# Editing an antibody Fv against a Chelativorans DUF982 protein

A loop leucine between two short strands marked the binding site on the target, a DUF982 domain-containing protein from Chelativorans. A glutamate-bearing helix lay nearby.

Target sequence: MENSSFEVPVTIFVGLGFPTSVSSVAEGYALLAEWPYSRRDRAHSIALKACRAALDGMIDAETARGTFVAFARKTGILIPEPVIAARQTKVLGRQVSA

Starting Fv: VH: QVQLLESGAELARPGASVKLSCKASGYSFTFSWFQWVRQRPGQGLEWIGAIDPKNGVTRYSQKFKGKATLTADTSSSTASMQLSSLASEDSAVYYCARITPYGEYWGQGTSVTVSS VL: DIQMTQSPSSLSASLGGKVTITCKANQDSGILLAWYQHKPGKGPRLLIYYISRRESGISSRFSGSGSGRDYSFSISNLEPEDAATYYCLQNFKGINTFGGGTKLEIK

Predicted structure:
């Protein structure tokens, strides 16, 4: 289970919920493992498998993080960055001219 | 999956303190924050505060700073709230909650009655 | 802490009708805005989050909209089960704030 920490936590949020940091592969795996069966899709399957592989030492934590972020974005639980990242969300773009 | 179980009803005198507990079961106790909400008779919901059980970091509504103190014990999977300097205005039902992207878990509510 | 002013405080409507409830923040507070239903003896139930996104399993009769400081929540084609108290909830800088609530009665 070495190298399981993310360099940058993934922050998620729903409802009354509090913005919650997912800081490690183990935490991401726990969330994915508790996800309701009726709402599991391809993005969930990819992220669950990647997190398990990272826990087993087969891939690095940042690779698993990327799949978890994709899952979180698709399901609508990924919190946008704070005000500082506002320029990355301007318009459509992820790009900022500056 | 087991829900949140809150401690029993409290009856207290003005000026006293009480400690409410909320026992969680489940693998993800340290994953999401525990939150506390109260409802006074005939009033709306009031958010009190939250604690991250991973590191003990707390957030409080300004109204409840100094009134409520939140703690969490991962070894017993229990979140606690101490209410101090109780007054009649603190008579309410107090809920603990754990809100996750895949489910909302609410305790059954603990009644606190402050009477002289 | 921000303040959320919710209007109206109570509302009475007929079956099959439509109602709209509003919340206004006292400052720009971002997109972490939700709507909850609360019935006596039960825990609050999430309906809408991120201003307009319905929670899984929530009927399309429920909708939310808004931006800046002004947010609206509507229920169309009212059913008896919609009688409840409704709350907006905003998370801003790690602090949750409920609106004052709107008690909806169905005639």

All structures and effects reported here were predicted computationally, not measured. Numbering is sequential along each chain. Binder residues carry VH or VL, and all others belong to the target. Each mutant was compared with the baseline, the best design up to that point.

## 1. VH S28D/Y102W

VH S28D/Y102W had little effect on predicted binding and was not kept. In CDR-H1, VH Asp28 lost the serine's backbone hydrogen bond to Glu34. In CDR-H3, VH Trp102 still lay against Glu34, Trp35 and Pro36, trading a hydrogen bond with Glu34 for a backbone one with Arg39. VH Thr30 gained a bond to Glu34, perhaps compensating.

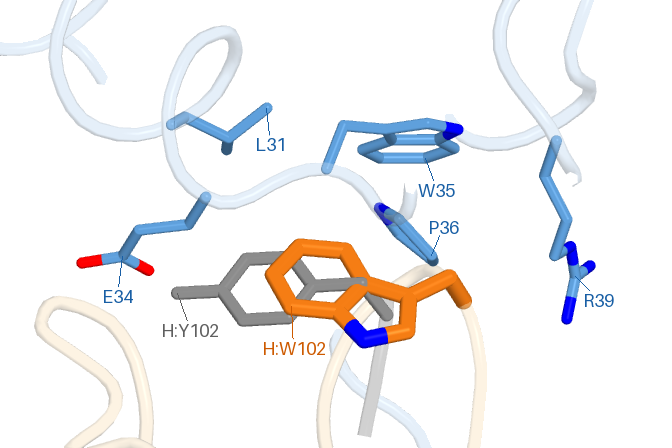
VH Y102W near Glu34, Trp35, Pro36 and Arg39, with the old side chain gray, the new one orange and target residues blue. Each close-up shows one of several predicted models, with close polar atoms joined by dashes; the discussion ignores those that don't recur across predictions.

## 2. VH K54L and VL R53Y

With VH K54L and VL R53Y, predicted affinity fell, and the baseline stood. VH Lys54 in CDR-H2 had formed a salt bridge with Glu27 and a hydrogen bond to the Ser21 backbone, which a leucine side chain cannot do. VL Arg53 had only grazed Thr75 and Gly76. The mutant could not be placed reliably, so its contacts were unknown.

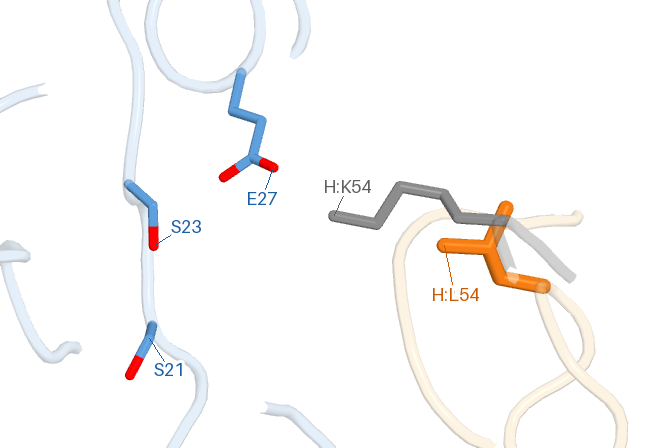
VH K54L near Ser21, Ser23 and Glu27.

## 3. VH S32H

Given VH S32H, the binder was expected to bind about equally well, and the edit was dropped. The CDR-H1 serine had made no lasting contact, and histidine merely brushed Leu31, while VH Phe31 left Ile12.

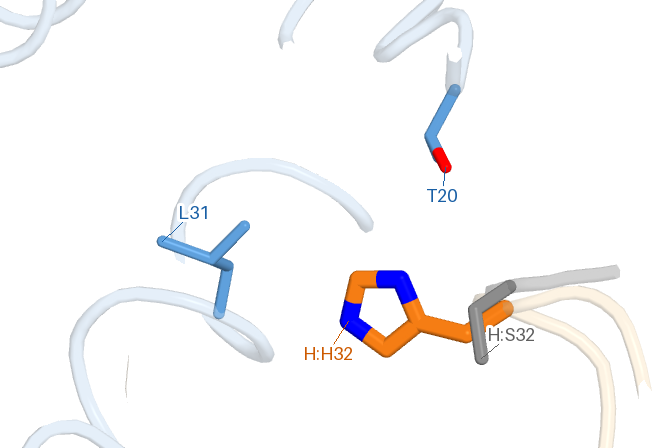
VH S32H near Thr20 and Leu31.

## 4. VH F31H/P101V

The mutant VH F31H/P101V was computed to be affinity-neutral and was set aside. VH His31 gave up the phenylalanine's hydrophobic contacts with Ile12, Val22 and Leu31 for a hydrogen bond to Glu34. VH Val101 kept Val14 and Trp35 and exchanged Ile77 for Leu31. Gains and losses apparently balanced.

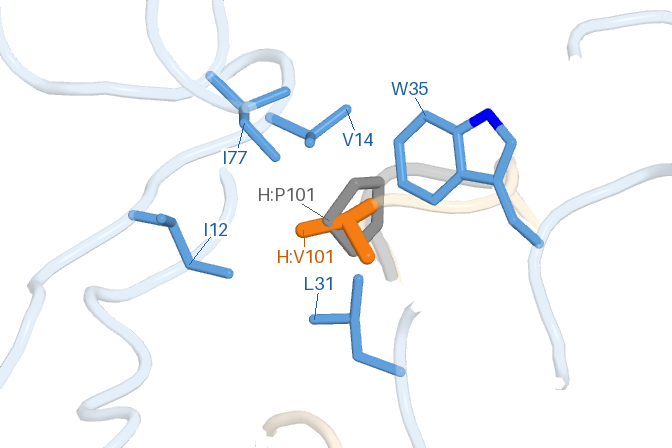
VH P101V among Ile12, Val14, Leu31, Trp35 and Ile77.

## 5. VL F92L/G94L

For VL F92L/G94L, the models indicated tighter binding, and this mutant became the baseline. In CDR-L3, VL Leu94 rested against Phe18, which glycine had scarcely reached. Covering that ring with a hydrophobic side chain plausibly helped, since VL position 92 made no lasting contact either way, but the edits were not tested separately.

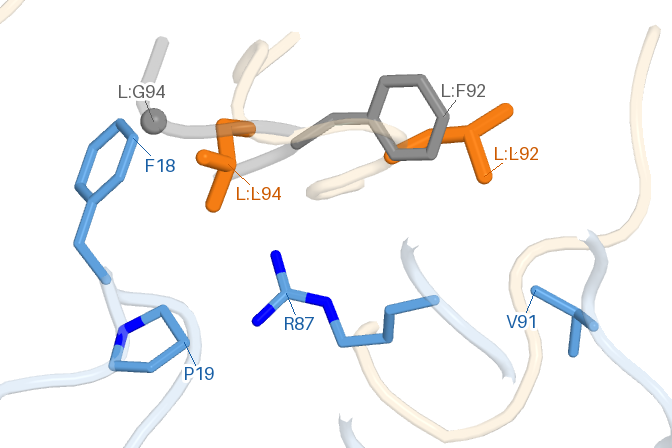
VL G94L and F92L with Phe18, Pro19, Arg87 and Val91.

## 6. VH T30I and VL L32K

When VH T30I and VL L32K were applied, predicted binding went up sharply, and both were carried forward. VH Ile30 lightly touched Thr20 and Glu27, whereas threonine had made no stable contact. In CDR-L1, VL Lys32 kept the leucine's contact with Leu16 but lost Phe13. The binder shifted, bringing VH Trp33 onto Val14 and the VH Ser28 backbone into a hydrogen bond with Glu34. The new seating may have mattered more than either side chain's own contacts.

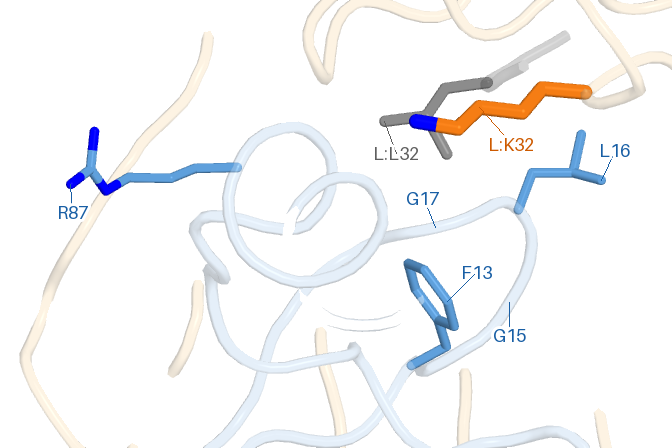
VL L32K near Phe13, Gly15, Leu16 and Gly17.

## 7. VH Y102L and VL N91H

VH Y102L with VL N91H weakened predicted binding and was rejected. VH Tyr102 had covered Glu34, Trp35 and Pro36 and hydrogen-bonded to Glu34 and, through backbone, Arg39. Leucine retained only Pro36. VL His91 contacted Leu16 as asparagine had, so the missing aromatic ring seemed the likelier cause.

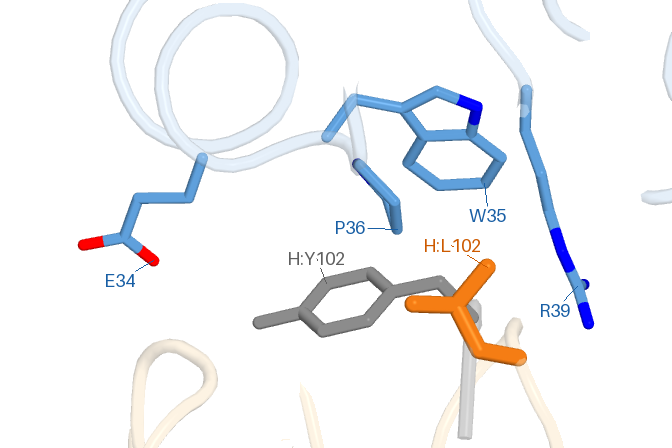
VH Y102L beside Glu34, Trp35, Pro36 and Arg39.

## 8. VH F31W and VL E55W

With VH F31W and VL E55W, computed affinity fell steeply, and neither was kept. VH Trp31 held Glu27 but lost the phenylalanine's contacts with Val22 and Leu31. VL Trp55 in CDR-L2 newly reached Val14. The binder moved, separating VH Trp33 from Val14 and breaking the bonds between VH Ser28 and Glu34. Either bulky indole could have displaced it.

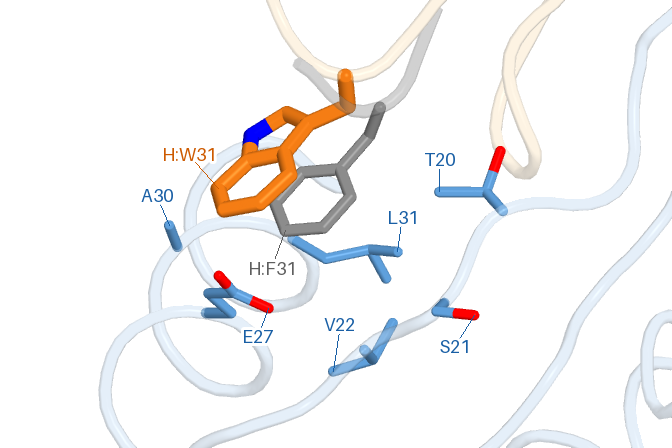
VH F31W near Val22, Glu27, Ala30 and Leu31.

## 9. VH W33L and VL K32H

Given VH W33L and VL K32H, the binder was predicted to bind about as well, leaving the baseline unchanged. VH Leu33 kept Phe18 but lost Val14 and Pro19, including the hydrogen bond to the Pro19 backbone. VL His32 kept Leu16 and added Gly17. This and a new hydrogen bond from VH Asp52 to Thr20 may have offset the losses.

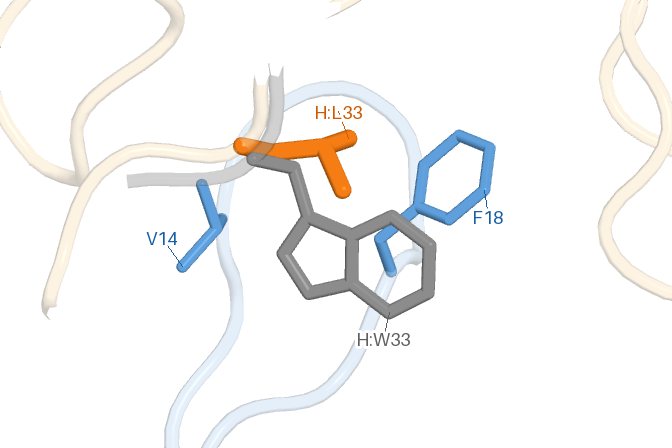
VH W33L near Val14 and Phe18, with the old binder laid onto the new pose.

## 10. VH R98G and VL Y49F

The mutant combining VH R98G and VL Y49F was affinity-neutral in the models and was not adopted. Glycine removed a CDR-H3 salt bridge with Glu34, which thus appeared dispensable. In the framework, VL Phe49 only skimmed Leu16, as tyrosine had.

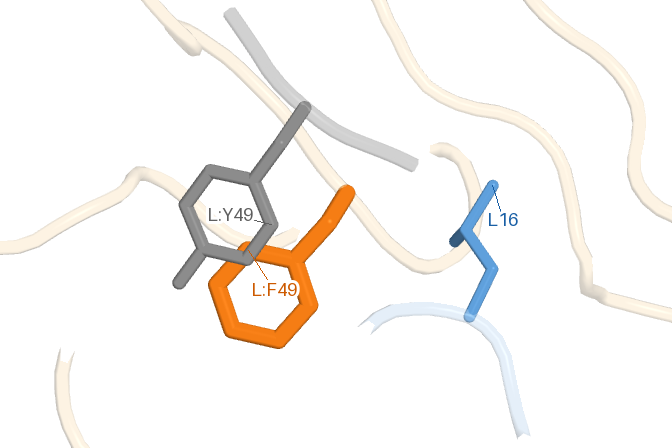
VL Y49F near Leu16.

## 11. VH Y27F/T100Q

For VH Y27F/T100Q, the prediction was much looser binding, and the baseline stood. VH Phe27 lost the tyrosine's close contact and backbone hydrogen bond with Glu34. The longer VH Gln100 pressed against Val14 and Gly15, which threonine had only grazed. Hydrogen bonds from VH Ser28 to Glu34 and VH Tyr102 to Arg39 also disappeared. New VL bonds to Ser38 and Arg39 apparently did not compensate.

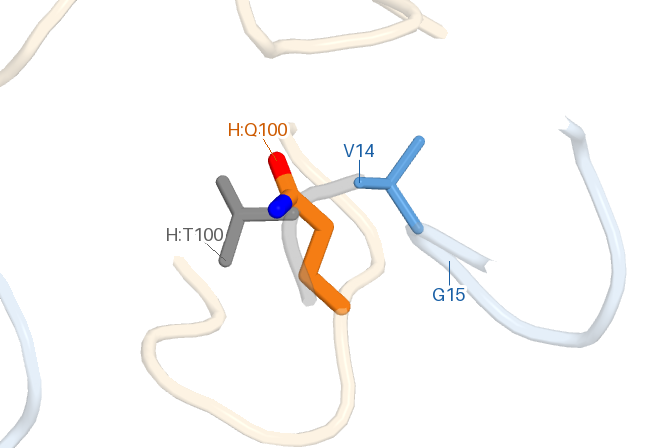
VH T100Q beside Val14 and Gly15.

## 12. VH S28R and VL K32N

When VH S28R and VL K32N were applied, predicted binding went far down, and both were discarded. VH Arg28 lay against Ala30 and Glu34 and kept the backbone hydrogen bond, but lost the serine's side-chain bond to Glu34 without forming a salt bridge. VL Asn32 left Leu16, which leucine, lysine and histidine had all reached. Either change could have been responsible.

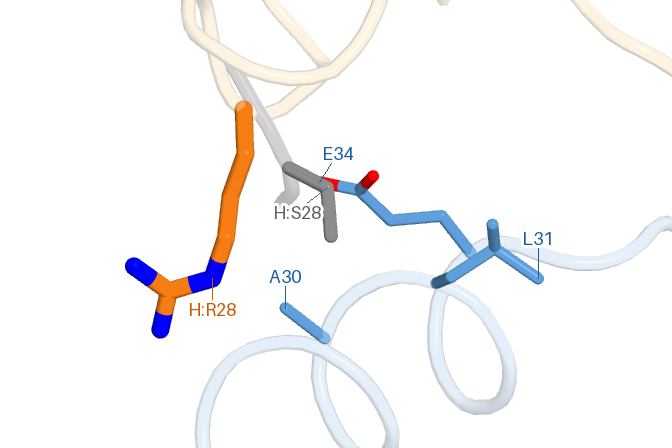
VH S28R near Ala30, Leu31 and Glu34.

## 13. VH Y102M and VL L94Y

VH Y102M with VL L94Y greatly weakened predicted binding and was rejected. VH Met102 kept Trp35, Pro36 and the backbone bond to Arg39 but lost Glu34. VL Tyr94 contacted Phe18 and Pro19 as leucine had. Although neither edit was isolated, the results at VH position 102 suggested that an aromatic ring suited Glu34 and its neighbours best.

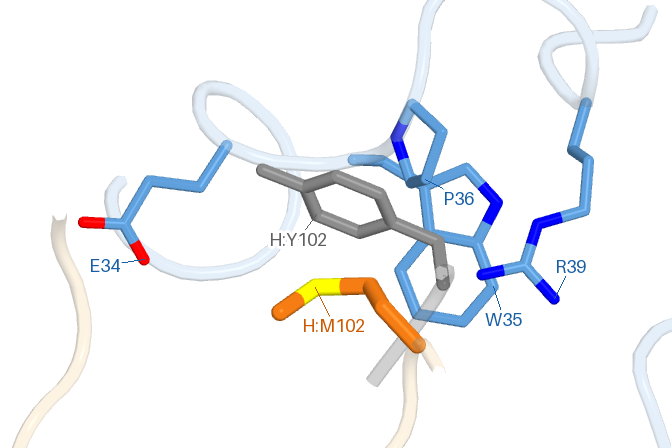
VH Y102M beside Glu34, Trp35, Pro36 and Arg39.

## 14. VH I99L

With VH I99L, predicted affinity rose, giving a new baseline. In CDR-H3, isoleucine had contacted only Val14, whereas leucine also reached Gly15 and Phe18. Moving the branch farther from the backbone probably fitted this hydrophobic surface better. The gain came despite loss of the salt bridge between VH Lys54 and Glu27.

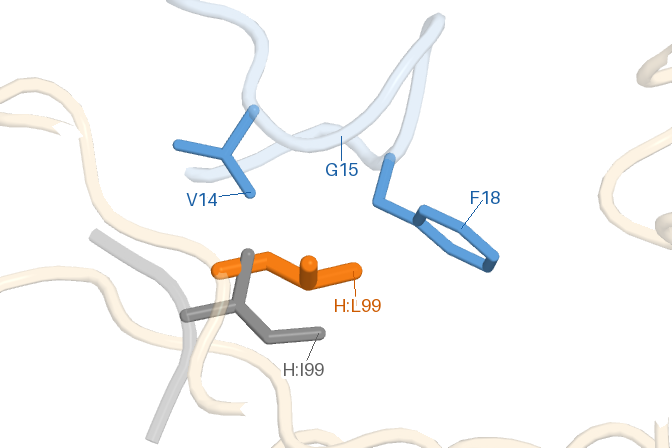
VH I99L against Val14, Gly15 and Phe18.

## 15. VL S29G/L33F

Given VL S29G/L33F, the binder was expected to bind better, and both edits were kept. Neither residue at VL position 29 engaged the target, and VL Phe33 only brushed Leu16, like leucine, so direct contacts did not explain the gain. Salt bridges returned from VH Lys54 to Glu27 and VH Arg98 to Glu34, possibly an indirect effect of reshaping CDR-L1.

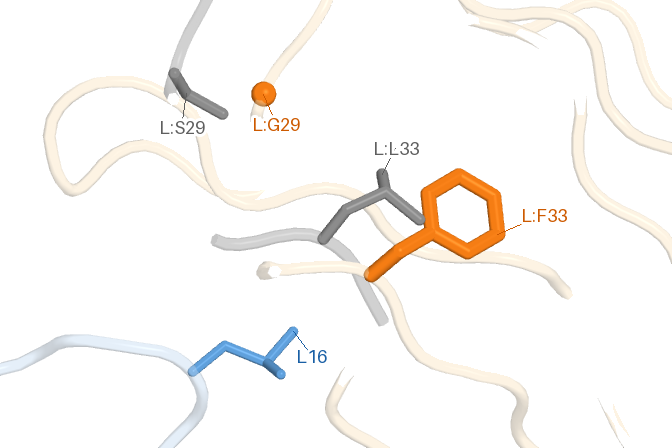
VL L33F and S29G with Leu16.

## The best design and what the target favored

The best design carried VH T30I/I99L and VL S29G/L32K/L33F/F92L/G94L. It was predicted to bind far better than the starting Fv, with a confidently modelled interface.

Final Fv: VH: QVQLLESGAELARPGASVKLSCKASGYSFIFSWFQWVRQRPGQGLEWIGAIDPKNGVTRYSQKFKGKATLTADTSSSTASMQLSSLASEDSAVYYCARLTPYGEYWGQGTSVTVSS VL: DIQMTQSPSSLSASLGGKVTITCKANQDGGIKFAWYQHKPGKGPRLLIYYISRRESGISSRFSGSGSGRDYSFSISNLEPEDAATYYCLQNLKLINTFGGGTKLEIK

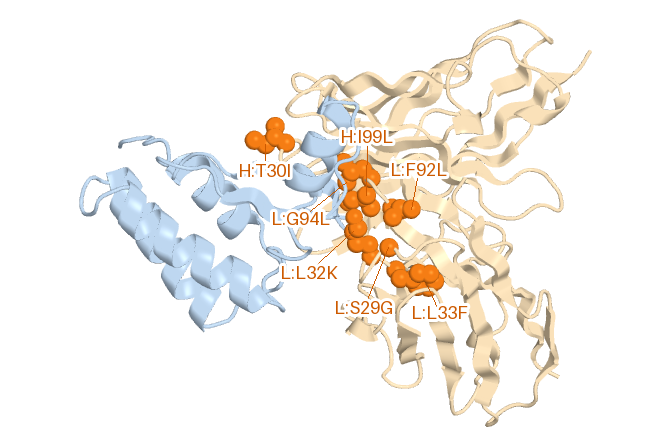
The final complex, with the target pale blue, the binder pale orange and side chains differing from the start as orange spheres.

The predictions favored hydrophobic cover from Val14 to Pro19. VH Leu99, the only isolated gain, supplied it alongside VL Leu94 and VH Trp33, although leucine at VH 33 was tolerated in a paired edit. Leu16 was surrounded by VL Lys32, Ala34, Tyr50 and Asn91, with lysine or histidine favored at VL 32.

Around the helix, the predictions favored an aromatic residue at VH 102, a ring no larger than phenylalanine at VH 31, proline or valine at VH 101, and hydrogen bonding to Glu34 near VH Ser28. Individual salt bridges appeared less important, although the mutant lacking VH Lys54 fared worse.

On the evidence of paired edits, the changes to avoid were non-aromatic residues at VH 102, asparagine at VL 32, and added bulk at VH 28, 31 or 100 or VL 55.